The target is an ABM domain-containing protein, or possibly one domain of it, and the binder is a nanobody.

Target sequence: MTVIVAGKVYVDPEKRDRYVEGHQVIVEKARAHPGCLDVVISADTLEPGRVNIFEYWESEEVLNAWRAISPRPTYSAEIRDGEVFKHRVSYSGPPFD

Starting nanobody: QLQLVESGGGLVQPGGSLRLSCAASGFNFQLYHMAWVRQPHGKGLEYIATIGGYFGYQYYSDSVKGRFTISRDNAKNTLYLQMNSLKPEDTAMYYCARLKDFDSVDIDYKGQGTQVTVSS

Structure prediction before any mutation:
Amino acid sequence: MTVIVAGKVYVDPEKRDRYVEGHQVIVEKARAHPGCLDVVISADTLEPGRVNIFEYWESEEVLNAWRAISPRPTYSAEIRDGEVFKHRVSYSGPPFD
Amino acid sequence: QLQLVESGGGLVQPGGSLRLSCAASGFNFQLYHMAWVRQPHGKGLEYIATIGGYFGYQYYSDSVKGRFTISRDNAKNTLYLQMNSLKPEDTAMYYCARLKDFDSVDIDYKGQGTQVTVSS
């Protein structure tokens, strides 16, 4: 069963872009990890302090293995707020059906 | 308000195992990097294991790597430390800590601790 981890975090708007850049190492290594389908950590186009998170994994076991070896970000900032969930996917199909 | 309450310490023989728990309340647990730190009697704090809030990355000091496992259950607001192959030098007060910054000793809050004693 595939899993999606998705949501948002908020940091100081003055630090947000550097925060996103500082997580580039995590995205690079995660995408190279066996069983990673995709990972995105990106700046929100509307809210200056918001960072969007999307992770897609072949299984929960693969996700757990990745979390055990994930590198540190090269820049971090205090997270002021956020909402991130794990979704266990029962079905994946075309976006219009 | 904000609380970190450690439990699971005790007396154990060398080679034994213990599982520490830390119940967190009064804040949005999943947002925060969390750590276990320890203080042997008469010595300074040692950072032994850290776990990230959202990305789940883990760090271990060389002194515990391969023997200890940090984990968290965000649904239960609980941090764990599984300690295996315990040695007398692991004897210390163990603290659950909330971090502002994963790279530094920026502890926001530290619990009162739980004692682990490894002796025959």

Residues are numbered sequentially along each chain, not by an antibody scheme. The site on the target includes helix residues such as Ile26 and Arg67, strand residues such as Val9, Ile53 and Arg80 to Val84, and a loop running from Ser70 to Ile79. All structures and effects on binding described here are computed, not measured. Each trial mutates the parent, the best design so far, and is compared with it.

Trial 1. The starting nanobody cannot be placed reliably on the target, so its Gln58 and Asp101 have no assignable contacts. What does Q58Y/D101H do?

Prediction: The pair is expected to hurt and is dropped. The pose remains uncertain and offers no explanation.

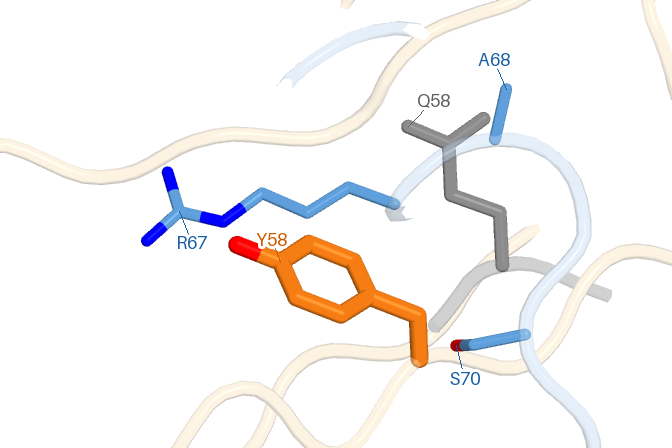
Q58Y with target Arg67, Ala68 and Ser70, showing the old side chain in gray, the new one in orange and target residues in blue. The close-ups each come from a single predicted structure, whose polar contacts are dashed; the text counts only contacts that most of the models share.

Trial 2. Binder Phe55 lies in CDR2, the second binding loop, with its partners undefined. How does the smaller, polar replacement F55N fare?

Prediction: Predicted binding is reduced, so Phe55 stays. The position may prefer a hydrophobic side chain, though there is no dependable pose to show it.

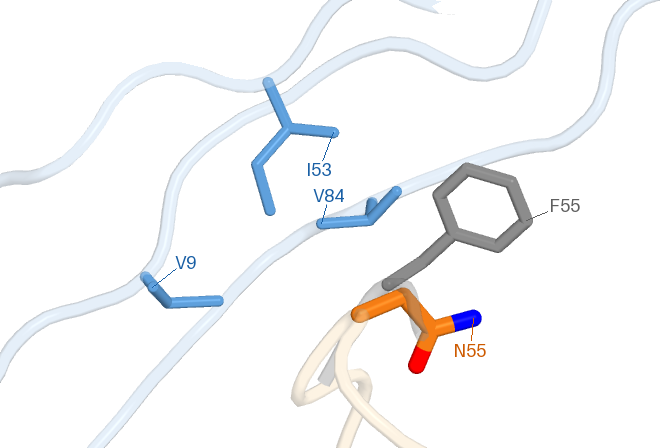
F55N with target Val9, Ile53 and Val84, the old binder superimposed on the new pose.

Trial 3. Binder Gly56 also lacks defined partners. What follows when G56A adds a methyl group?

Prediction: The mutation is predicted to be neutral and is not kept. Ala56 only grazes target Arg67, probably too lightly to matter.

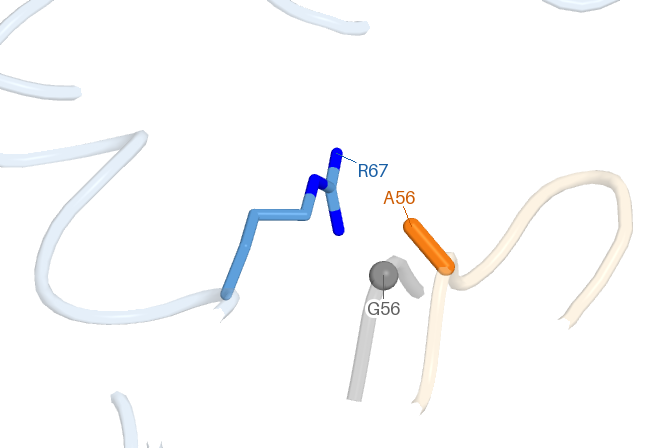
G56A with target Arg67.

Trial 4. Binder Gln58, at the end of CDR2, still has no settled contacts. What if Q58F exchanges its amide for a ring?

Prediction: Predicted affinity decreases, and the parent stands. The placement is too doubtful to say why, but both designs with an aromatic residue here have lost ground.

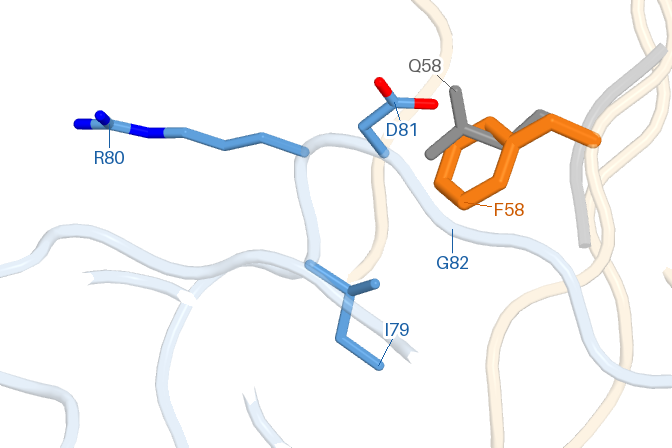
Q58F with target Ile79 to Gly82, the old binder superimposed on the new pose.

Trial 5. L31K/Y54N/Y57H/F102D makes all three binding loops more polar, replacing residues whose partners are unresolved. How does it compare?

Prediction: The set is predicted to be deleterious and is discarded. No clear pose emerges. Losing hydrophobic surface may be the cost, but no single mutation can be blamed.

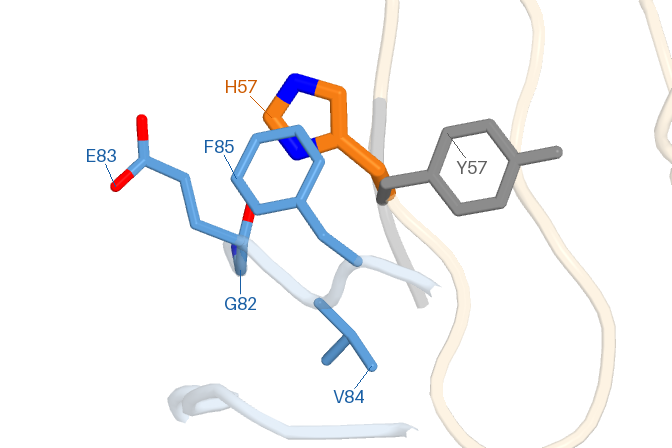
Y57H with target Gly82 to Phe85, the old binder superimposed on the new pose.

Trial 6. Binder Leu31 and Phe55 have no established contacts. What comes of L31H/F55Y, which introduces an imidazole and a hydroxyl?

Prediction: Predicted binding is essentially unchanged, and the parent is retained. The complex is still too uncertain to interpret.

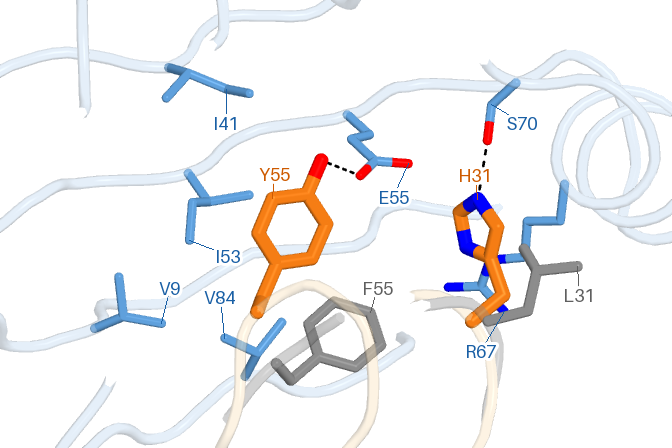
L31H/F55Y with target residues including Val9, Ile53 and Arg67, the old binder superimposed on the new pose.

Trial 7. Binder Tyr54 is another CDR2 residue without known partners. What happens when Y54L makes it aliphatic?

Prediction: Predicted binding is improved, and this design becomes the parent. Leu54 rests against target Val9 and Val84. A compact, nonpolar side chain plausibly fits these strand valines better than a long phenol does.

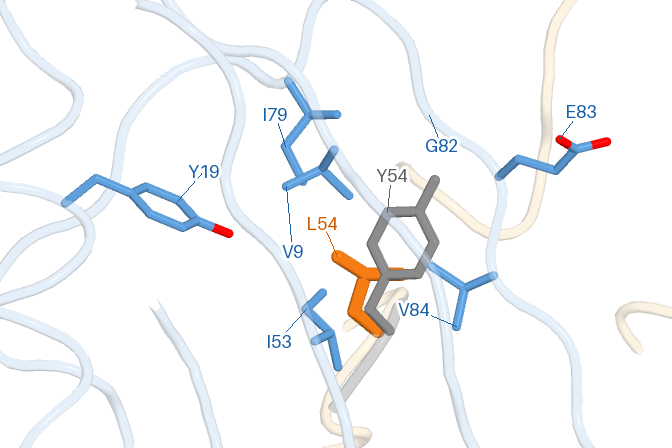
Y54L with target residues including Val9, Ile53, Ile79 and Val84.

Trial 8. In CDR3, binder Asp101 lies against target Ala77. What is the effect of removing its charge with D101N?

Prediction: Predicted affinity stays about level, so the parent is unchanged. Asn101 brushes target Ala77 and Glu78. The charge seems to matter little in this setting.

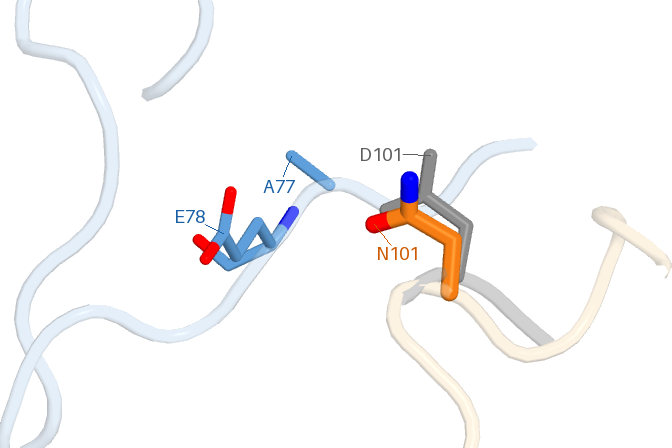
D101N with target Ala77 and Glu78.

Trial 9. Binder Tyr32, in CDR1, makes glancing contact with target Ile79, while binder Asp101 still meets target Ala77. What does Y32K/D101N do?

Prediction: The pair is predicted to be beneficial and is carried forward. Lys32 lightly contacts target Glu78 and Ile79, and Asn101 skims target Ser76 to Glu78. Binder Leu54 gains packing with target Ile53, while binder Phe55 loses it with target Ile26. Since D101N alone is neutral, Y32K probably supplies the gain, alone or in concert with it, perhaps by bringing positive charge near Glu78.

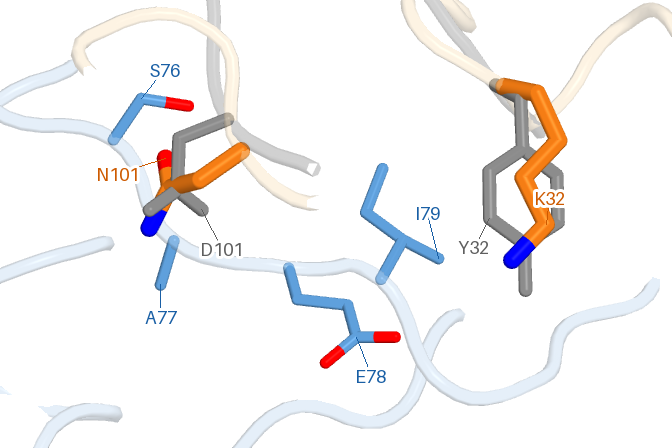
Y32K/D101N with target Ser76, Ala77, Glu78 and Ile79.

Trial 10. Binder Gly53 has no persistent contact with the target. How does G53A fare?

Prediction: It is expected to help and joins the parent. Ala53 just reaches target Ile79, and binder Leu54 gives up its packing with target Ile53. These contacts hardly explain the gain, but alanine may steady CDR2 by limiting backbone flexibility.

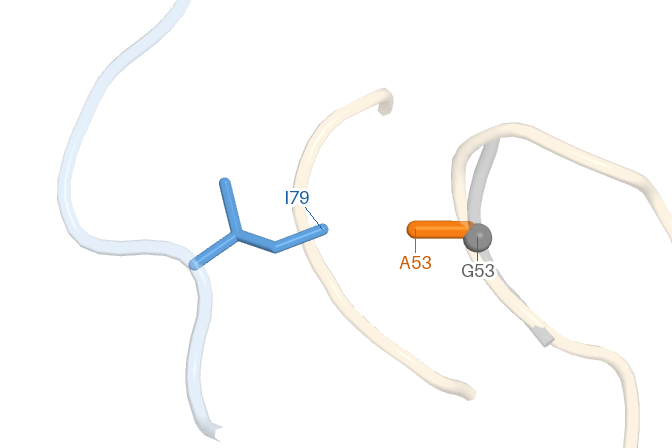
G53A with target Ile79.

Trial 11. Binder Asp103, in CDR3, forms a salt bridge with target Arg72. What follows from D103A?

Prediction: Predicted binding is reduced, so Asp103 stays. Ala103 has only faint contact with target Arg72 and Ser76, which apparently cannot replace the charge pair.

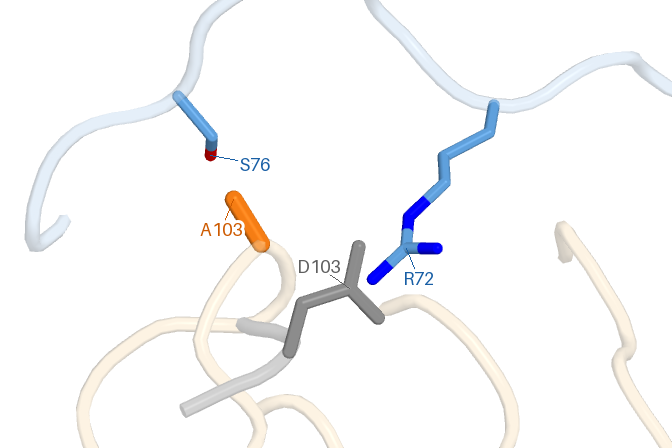
D103A with target Arg72 and Ser76.

Trial 12. Binder Tyr57, in CDR2, presses against target Ile26, Arg72 and Pro73. What does Y57N do?

Prediction: The mutation is predicted to be deleterious and is set aside. Asn57 meets target Ser70 and hydrogen-bonds to the backbone of target Pro71, while binder Phe102 picks up target Pro73. The broad surface of the tyrosine ring is probably worth more than these gains.

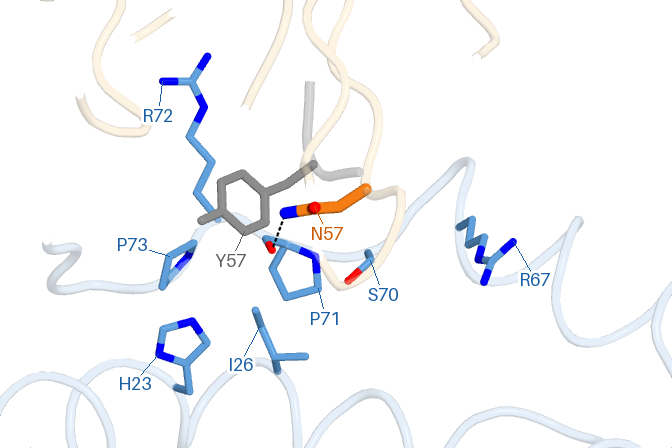
Y57N with target residues including Ile26 and Ser70 to Pro73.

Trial 13. In the parent, Gln30 grazes target Val84, and Phe55 sits against target His23, Ile26, Ile41 and Ile53. Binder Phe102 leans on target Arg72, with which binder Asp103 forms its salt bridge. What is the result of Q30R/F55L/F102Y/D103A?

Prediction: Predicted affinity increases, and all four mutations are adopted. The pose shifts. Arg30 forms a salt bridge with target Asp81 and a hydrogen bond to the backbone of target Gly82. Leu55 nestles against target Ile53 and Val84, with a backbone hydrogen bond to target Arg67. Tyr102 makes a backbone hydrogen bond to target Arg72 and contacts target Pro73, and Ala103 fits against target Pro73 and Tyr75.

Elsewhere, binder Leu54 gains target Gly82, and binder Gln58 engages target Arg67 through packing and a hydrogen bond between their backbones. Binder Leu31 loses its packing with target Ile79 and Gly82, as does binder Tyr57 with target Arg72. This trial cannot apportion credit. D103A, unfavorable alone, may suit the shifted pose or may simply be outweighed by its companions.

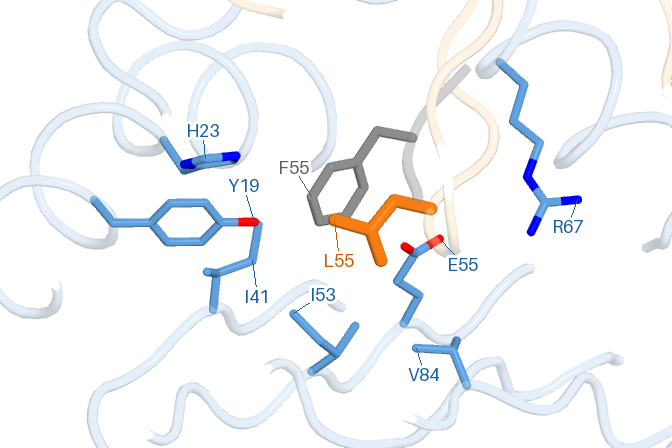
F55L with target residues including His23, Ile41, Ile53, Arg67 and Val84.

Trial 14. Binder Gly52, in CDR2, makes no lasting target contact. What happens with G52S?

Prediction: Predicted binding is improved, giving a new parent. Ser52 has no consistent target partner either, but binder Thr50 gains a hydrogen bond to target Arg72, and binder Gln58 a backbone hydrogen bond to target Ser70. The benefit is likely indirect, through the shape of the loop.

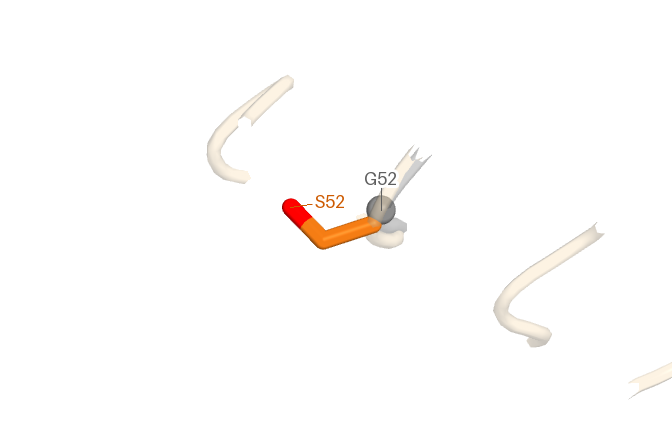
G52S, with no target residue near enough to draw.

Trial 15. Binder Leu31 rests on target Asp81. How does swapping it for its isomer, L31I, compare?

Prediction: The swap is predicted to be neutral, and Leu31 remains. Ile31 contacts both Ile79 and Asp81 of the target, yet the added packing brings no evident advantage. Either branching pattern seems acceptable.

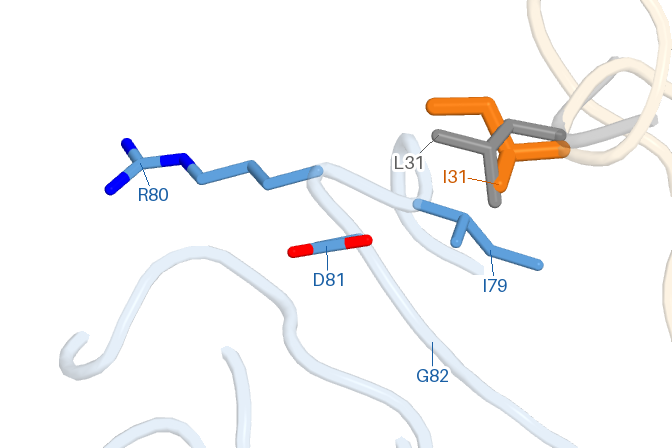
L31I with target Ile79, Arg80, Asp81 and Gly82.

Trial 16. Binder Tyr102 has a backbone hydrogen bond to target Arg72 and lies against target Pro73. What if Y102F removes its hydroxyl?

Prediction: Predicted affinity decreases sharply, and Tyr102 is kept. Phe102 preserves those contacts, but binder Gln58 loses its bond to target Ser70, and binder Ala103 its packing with target Ser76. The hydroxyl may support the wider arrangement, though the local contacts do not explain so large a drop.

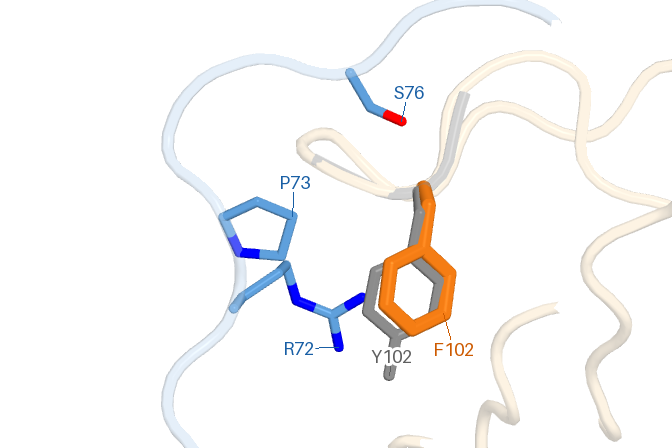
Y102F with target Arg72, Pro73 and Ser76.

Trial 17. Binder Tyr59, just past CDR2, leans on target Arg72, and binder Tyr102 engages target Arg72 and Pro73. What does Y59H/Y102P do?

Prediction: The pair is expected to hurt and is not adopted. His59 hydrogen-bonds to the target backbone at Ser70, Pro71 and Arg72 and lies against Pro71 and Arg72. Pro102 keeps the backbone bond to target Arg72 and meets target Ser76 in place of Pro73, while binder Tyr57 gains target Arg67. However, binder Gln58, Ala103 and Val105 lose their respective interactions with target Ser70, Ser76 and Arg72. Removing Tyr102 is a plausible cause, but the effect of Y59H is not isolated.

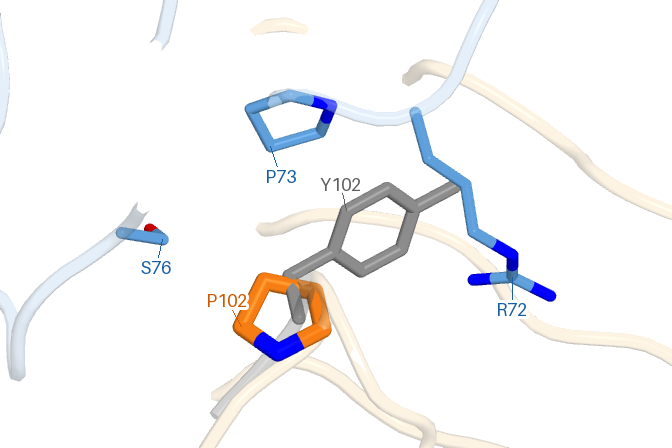
Y102P with target Arg72, Pro73 and Ser76.

Trial 18. Binder Leu55 contacts target Ile53 and Val84 and has a backbone hydrogen bond to target Arg67. What follows when L55F restores the original ring?

Prediction: Predicted binding is reduced, so Leu55 stays. Phe55 keeps the Arg67 bond and the Ile53 contact but trades target Val84 for Val9. Binder Gln58 and Ala103 again lose their links to target Ser70 and Ser76, suggesting that the bulkier ring alters how the nanobody sits.

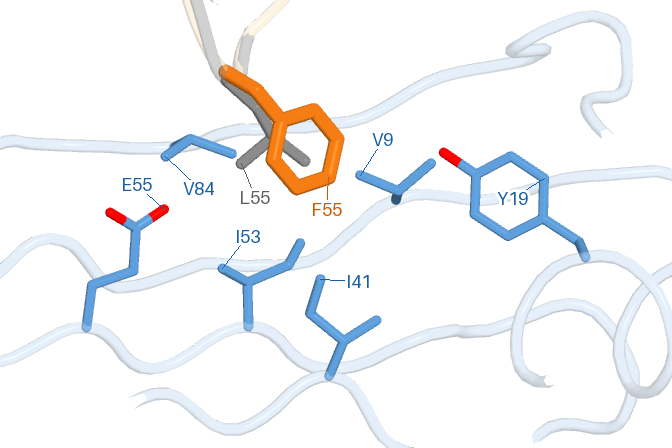
L55F with target residues including Val9, Ile53 and Val84.

The best design overall is that of trial 14, carrying Q30R/Y32K/G52S/G53A/Y54L/F55L/D101N/F102Y/D103A. Its predicted binding is greatly improved over the start, and its interface is modelled with confidence.

Final nanobody: QLQLVESGGGLVQPGGSLRLSCAASGFNFRLKHMAWVRQPHGKGLEYIATISALLGYQYYSDSVKGRFTISRDNAKNTLYLQMNSLKPEDTAMYYCARLKNYASVDIDYKGQGTQVTVSS

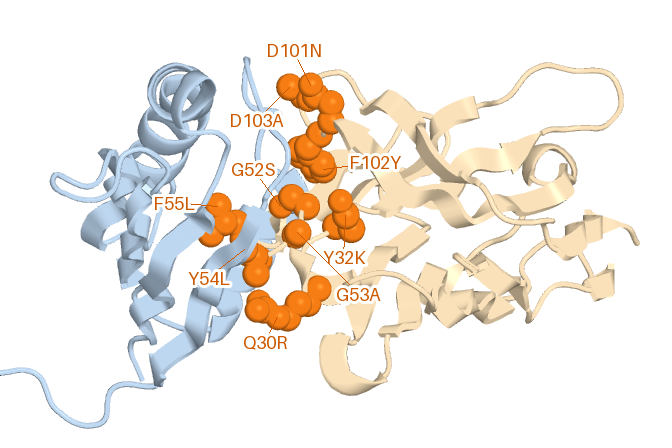
The final complex, with the target in pale blue, the binder in pale orange and side chains that differ from the start as orange spheres.

Against this target, the predictions favor aliphatic side chains on the hydrophobic patch and positive charges at its acidic edge. Binder Leu54 and Leu55 together cover target Ile53, Ile79, Gly82 and Val84, and each outperforms the original aromatic residue. Binder Arg30 and Lys32 form salt bridges with target Asp81 and Glu78, although neither mutation is tested alone. Between them, position 31 accepts leucine or isoleucine. At binder positions 52 and 53, serine and alanine are preferred to glycine, probably for loop shape.

Along the target's stretch from Arg67 to Ser76, the predictions favor tyrosine at binder positions 57 and, above all, 102. Binder Gln58 supplies backbone hydrogen bonds, and binder Thr50, Tyr59 and Val105 gather around target Arg72. Alanine at binder position 103 packs against this loop in the final pose, but giving up the aspartate by itself is expected to hurt in the earlier one. The other binder changes to avoid, by these predictions, are phenylalanine or asparagine at 55, asparagine at 57, loss of the Tyr102 hydroxyl and, on the weaker evidence of the uncertain starting pose, an aromatic residue at 58.